The target was phosphonoacetate hydrolase from Oceanospirillaceae.

Target sequence: MSKGHAKHQERHHGLSQFGKDLIRRCGSKCELCEAHGVKLTVYEVPPIESDPNYDQCLMLCETCTGQLDKPRTIEPSYWHFLASTMWSDLAPVKIISIALLQHLSVKEDWAAGLLEQVYIDQEEQVWLDQIDLF

Starting minibinder sequence: SVEEELREAKELRDALSEAYKKAMWKITKAFRDRVDELHDKGVITKEEREDYFMAFLEFQYAPHREYRAVIDPIVERVRRLERELERLRGRRGR

Predicted complex (target, then binder):
Amino acid sequence: MSKGHAKHQERHHGLSQFGKDLIRRCGSKCELCEAHGVKLTVYEVPPIESDPNYDQCLMLCETCTGQLDKPRTIEPSYWHFLASTMWSDLAPVKIISIALLQHLSVKEDWAAGLLEQVYIDQEEQVWLDQIDLF
Amino acid sequence: SVEEELREAKELRDALSEAYKKAMWKITKAFRDRVDELHDKGVITKEEREDYFMAFLEFQYAPHREYRAVIDPIVERVRRLERELERLRGRRGR
């Protein structure tokens, strides 16, 4: 308890230090669906390491995190905006979008079609290969 | 040199890819924003929004084909130069 508790507290403090910068970056909108006026939380795109990494963090609404945390609840039509976010120059947005498209492409022809258009460099492919969300 | 040619080819590939990515980001965001606005205002139904979005996805294939026609020869040139550099470095290591 004591050792694991202290480590969680150090990690939590690291994430909270990102908070002001993340709010400024997202403009108080969900960085995936762009909803505004909703509760936003920090979402970490895997892999989750002992030290948090700002470049893996997203500010997301509960609708997005709810479906990401429970993949069986994913409503495909909600995610049509991935056709836009897959082009984002914000790396964690682009990467999570492509991971979602890969998951959706099993049953959704539109997602499979979008994946034909992506260009992923070597560094991005290494990151994408480490994502185990679905 | 092979090294300088490789650097120049990569810079060209990256510049063209970045320009295309930025154009697609702006276009897809603008389309999404407009369609979502029309749906939120009740001008179009949920089903009509989905139909417009699917038509837009089909429209993307044409500019993507034109982009690939330009970028693919550059990517292939990069791959050839990388293999040549690796071959030259392997000879020096022997």

Every structure and effect on binding here came from computer prediction, so each is an informed guess rather than a measurement.

We begin with Q60L, in the binder's second helix, where the glutamine made a hydrogen bond to the target's Q117. Predicted affinity rose, and this design became the incumbent. The leucine only grazed Q117, and the binder's Y61 stopped packing against the target's G113. The hydrogen bond was evidently dispensable. Leucine favors helices and may have steadied this one, but the contacts alone did not explain the gain.

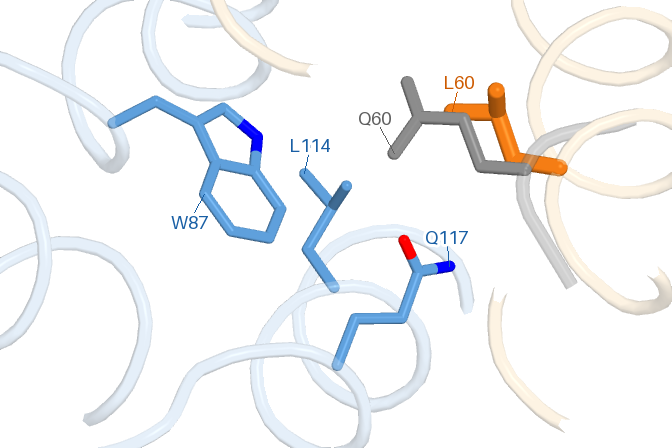
Q60L is shown near the target's W87, L114 and Q117, with the old side chain gray, the new one orange and target residues blue. Throughout, dashed lines are the polar contacts of just the one model drawn; the text goes by what most predictions agree on, which may be fewer bonds.

Next came K26E, in the first helix, at a lysine with no steady contact with the target. The change was expected to hurt badly, and the complex no longer had a reliable predicted arrangement. No lost contact accounted for that, though reversing a charge might have disturbed the binder's own helix or its overall electrostatics.

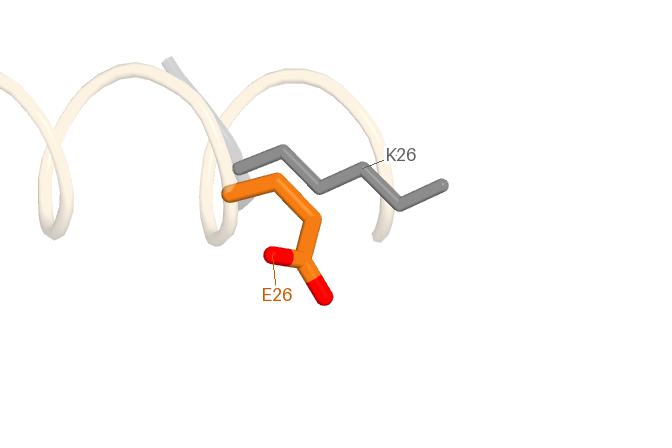
K26E is shown with no target residue close enough to draw.

M54V replaced a second-helix methionine that lay against the target's W110. Predicted affinity fell sharply, and the binder could not be placed with confidence. Methionine is long and flexible enough to mold itself to an aromatic ring. Valine, short, branched and less at home in a helix, probably could not reach as well.

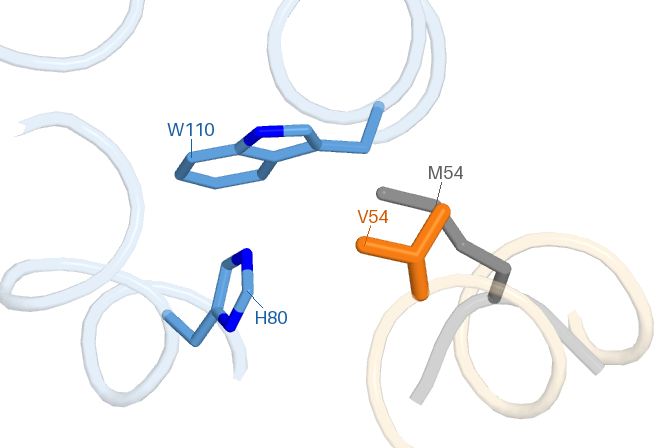
M54V is shown with the target's H80 and W110.

F53K+L60I altered two sites in that same helix. F53 packed against the target's H80, A83 and W110, while L60 just brushed Q117. This design was far inferior by the score and gave no dependable docking geometry. Burying a charge in a largely nonpolar patch seemed the likelier problem, although the isoleucine could have contributed.

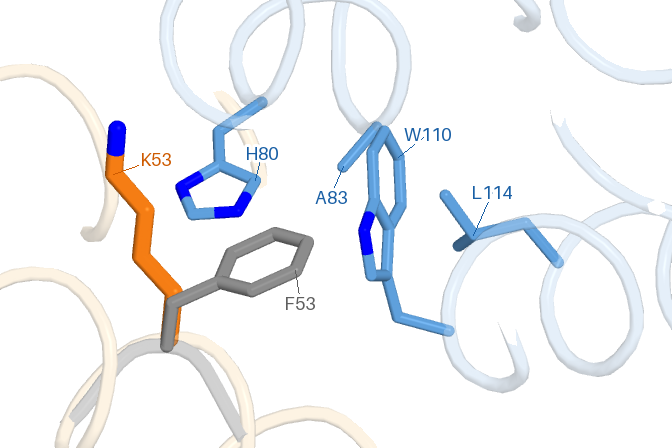
F53K, laid onto the earlier design's pose, is shown with the target's H80, A83, W110 and L114.

F53L then changed that phenylalanine alone, exchanging the ring that met the target's H80, A83 and W110 for a smaller nonpolar group. It was predicted to be very harmful, and the binder's position was again uncertain. Being hydrophobic was apparently not enough: the site seemed to need a broad, flat ring between the target's histidine and tryptophan.

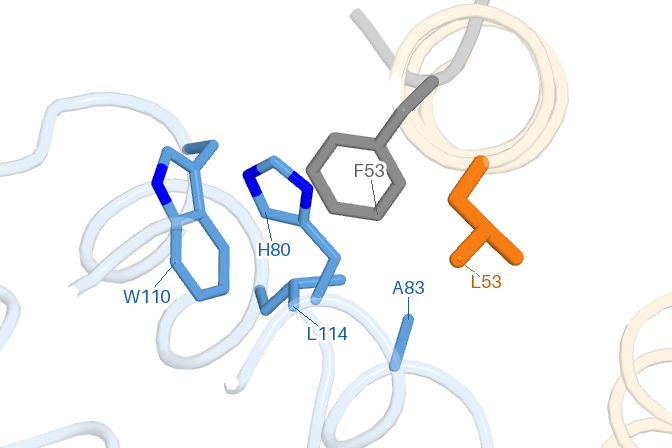
F53L is shown with the target's H80, A83, W110 and L114.

Back in the first helix, W25Q replaced a tryptophan resting on the target's S84, W87 and S88. The change was expected to reduce affinity greatly, and no trustworthy complex emerged. Glutamine presumably gave up the ring's wide contact surface without supplying a strong interaction in return.

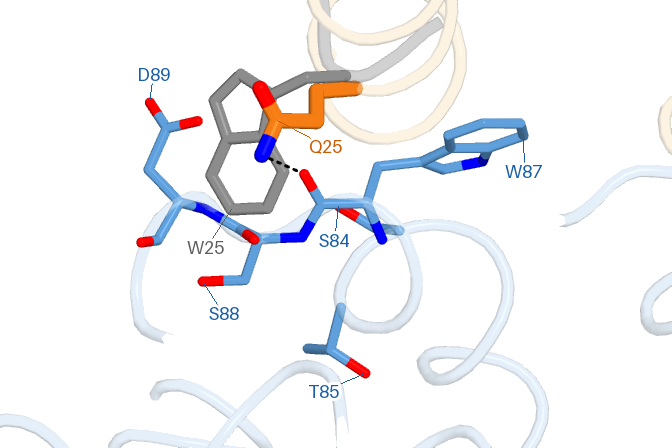
W25Q is shown with the target's S84, T85, W87, S88 and D89.

Two turns along that helix came R32L. The arginine packed against the target's C33 and F81 and made a hydrogen bond to the backbone of C33. The change was expected to enhance affinity, and it joined Q60L in the incumbent. Leucine kept only the contact with F81. Elsewhere, the binder's T28 and R49 gained hydrogen bonds to the target's S84 and H80, respectively, while W25 drew away from S84. A compact nonpolar group probably suited the phenylalanine and let the helices settle a little differently.

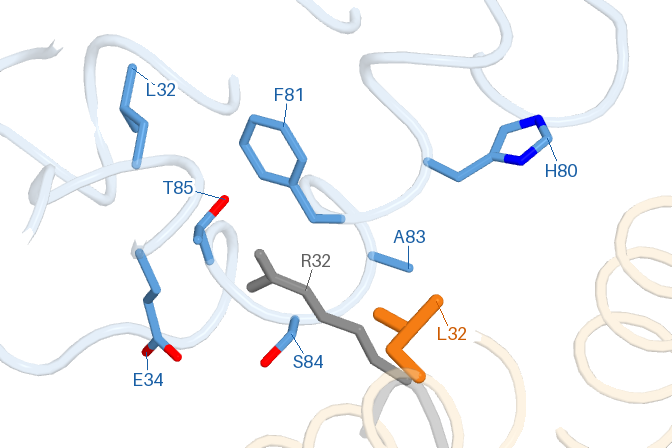
Binder change R32L is shown with target residues including E34, H80, F81 and S84.

W25R+Y61L made one change in each helix. By now W25 lay against the target's W87, S88 and D89, while Y61 only skimmed G113, E116 and Q117. The pair was superior by the score, and both changes were carried forward.

R25 still packed against W87, but also made a hydrogen bond to its backbone and a salt bridge with D89, and the arginine's own backbone bonded to the target's S84. L61 hardly reached Q117. The binder's L32 gained packing on the target's H80, and K29 on E34, while T28 and H64 lost their hydrogen bonds to S84 and the backbone of E116. Arginine can both lie along a ring and pair with an acid, which may explain why it suited a site where glutamine had not. Because the changes came together, neither could be given sole credit.

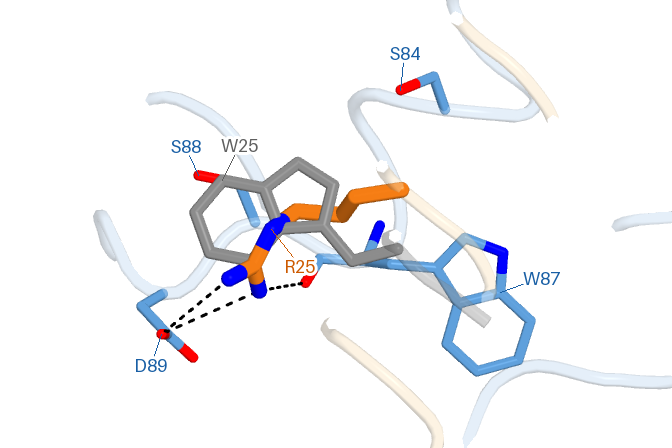
W25R is shown with the target's S84, W87, S88 and D89.

L32H replaced the leucine that now sat against the target's H80 and F81. Predicted affinity dropped steeply. Histidine touched both of the same residues, while the binder's K29 lost its packing on the target's E34 and T28 gained a hydrogen bond to the backbone of A83. Perhaps a rigid, polar ring cost more to bury here than leucine did.

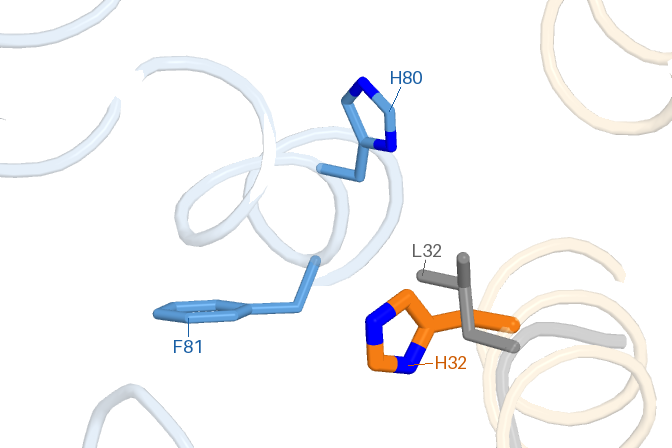
L32H is shown with the target's H80 and F81.

With K21V, we turn to a first-helix lysine that packed against the target's W87 and sat near the like charge of its K94. The result was much inferior by the score. Valine still touched W87, and the binder's E18 no longer lay close to the target's D89. Relieving these repulsions was not enough, possibly because lysine's long chain covered the tryptophan better and was kinder to the helix.

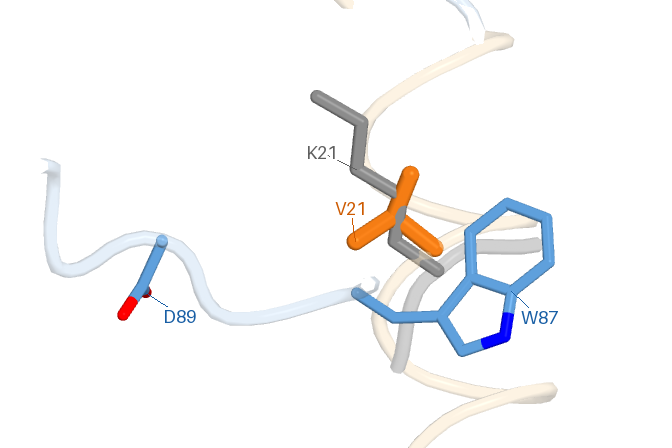
K21V is shown with the target's W87 and D89.

K46H, in the second helix, changed a lysine that made only glancing contact with the target's S77. It was predicted to be harmless but no advance, so the incumbent stayed. Histidine touched S77 just as lightly, suggesting that this position contributed little.

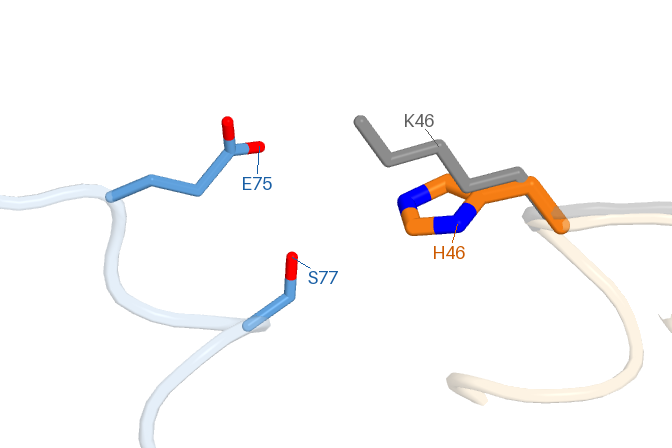
K46H is shown with the target's E75 and S77.

L32K returned to the leucine against the target's H80 and F81, this time with a flexible, charged side chain. It was expected to hurt a great deal, and the predicted docking became unreliable. The original arginine had been tolerated, so charge alone was not the explanation. Lysine may have offered neither leucine's snug nonpolar fit nor arginine's flat tip, which could stack and reach the target's backbone.

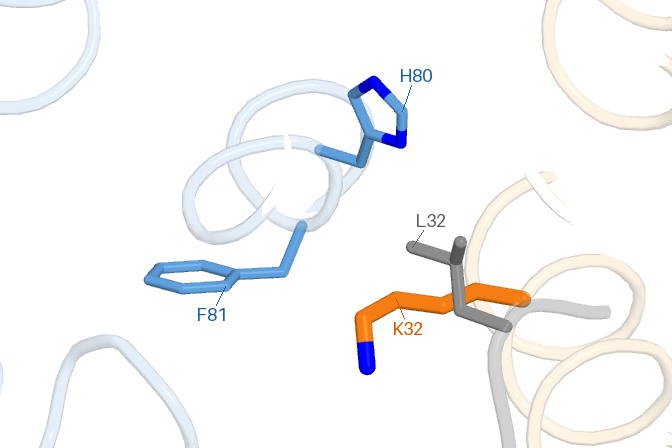
L32K is shown with the target's H80 and F81.

S17V+L61F paired a first-helix serine that had no lasting target contact with the leucine at the fringe of the target's Q117. Together they were expected to reduce affinity substantially. Valine made no steady contact either, and phenylalanine barely met Q117, although the binder's K21 gained a salt bridge with the target's D89. The contacts did not explain the loss, and it could not be pinned on either change.

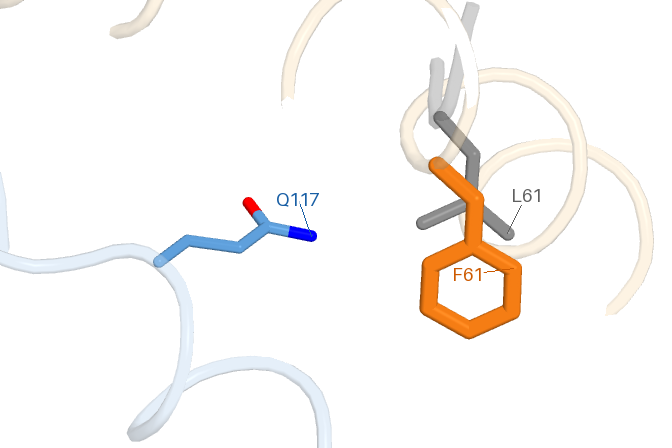
L61F is shown with the target's Q117.

H64G removed a second-helix side chain that packed against the target's Q117. Predicted affinity was essentially unchanged, and the design was not adopted. Glycine scarcely touched Q117, but the binder's R13 now packed against the target's Y119, K21 paired with D89, and T28 bonded to the backbone of A83. Either the histidine mattered little or these gains made up for it.

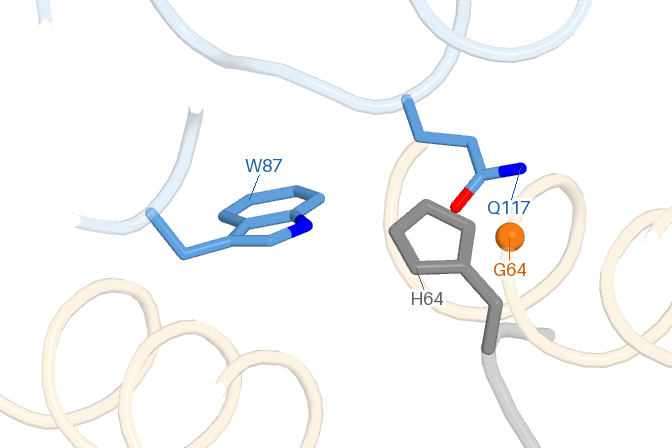
H64G is shown with the target's W87 and Q117.

In Y20F+K46E, the first-helix tyrosine had been packing against the target's W87, and the lysine had been brushing S77. This design was inferior by the score. Both replacements kept those contacts, and the binder's H64 gained a hydrogen bond to the backbone of the target's Q117. The missing hydroxyl or the new negative charge could have been responsible, but the contacts did not say which.

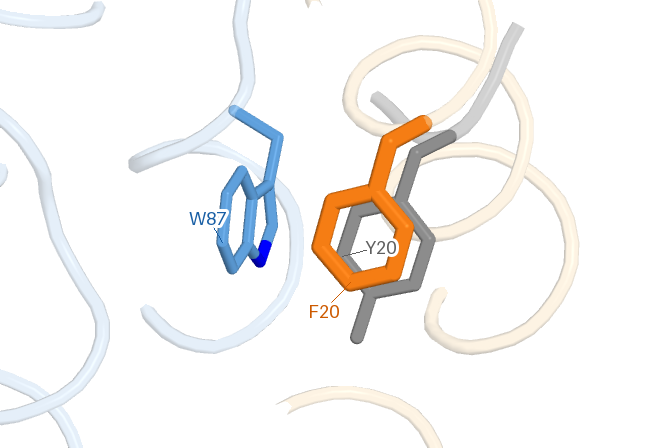
Y20F is shown with the target's W87.

E18R reversed the charge of a first-helix glutamate lying near another acid, the target's D89. It was expected neither to help nor to hurt, and the incumbent remained. Arginine found no steady partner, so no salt bridge replaced the repulsion, which had probably been weak.

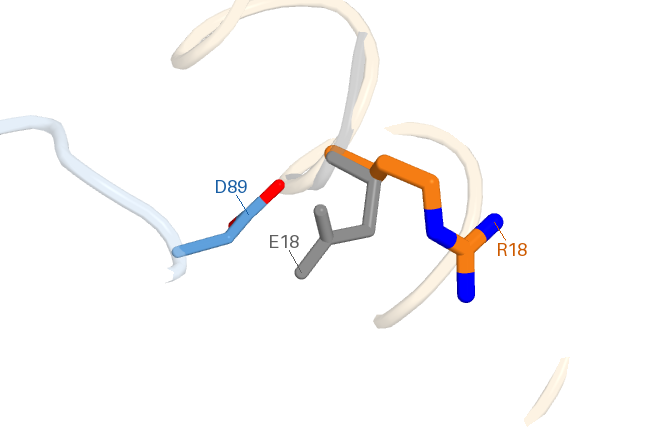
E18R is shown with the target's D89.

E18K+R25W changed that same glutamate and restored tryptophan where arginine had engaged the target's S84, W87 and D89. Predicted affinity fell. Lysine made no steady contact, and tryptophan only grazed S84 and W87, although the binder's T28 regained its hydrogen bond to S84. Since a positive charge at position 18 had just proved neutral, losing the interactions of R25 was the likelier cause, though that change was not tested alone.

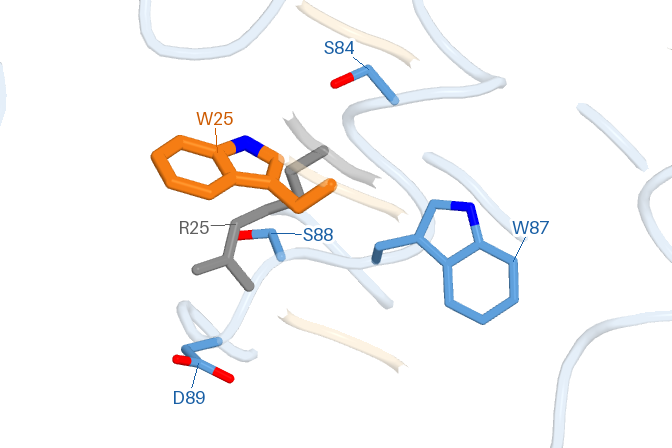
R25W is shown with the target's S84, W87, S88 and D89.

The best design overall therefore carried W25R+R32L+Q60L+Y61L. It was far superior to the start by the score, and its interface was predicted with confidence.

Final sequence: SVEEELREAKELRDALSEAYKKAMRKITKAFLDRVDELHDKGVITKEEREDYFMAFLEFLLAPHREYRAVIDPIVERVRRLERELERLRGRRGR

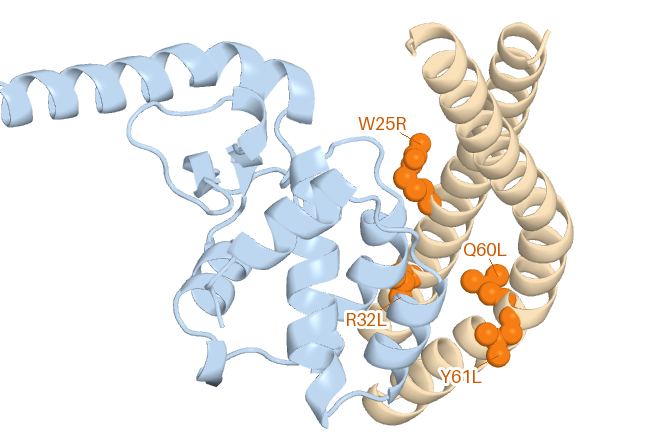
The whole final complex is shown with the target pale blue, the binder pale orange and the side chains that differ from the start as orange spheres.

So what did this target want? The predictions favored covering its exposed rings with well-fitted side chains. The binder's Y20, K21, M24 and R25 gathered around the target's W87, with arginine at 25 also reaching D89. The binder's F53, M54 and L57 covered W110, with an aromatic ring preferred at 53 and a long, flexible chain at 54. Leucine was the favored choice at binder position 32, against the target's H80 and F81. Around these, the binder's T28 packed on A83 and S84, K29 paired with E34, and R49 bonded to H80, though none of them was varied.

The contacts with the target's Q117 seemed to matter less: leucines served at binder positions 60 and 61, and positions 18, 46 and 64 each tolerated a substitution. The predictions argued against shortening the side chains at 21, 53 and 54, against glutamine at 25, and against histidine or lysine at 32. They also disfavored glutamate at 26, a reminder that a residue could matter without any steady contact with the target.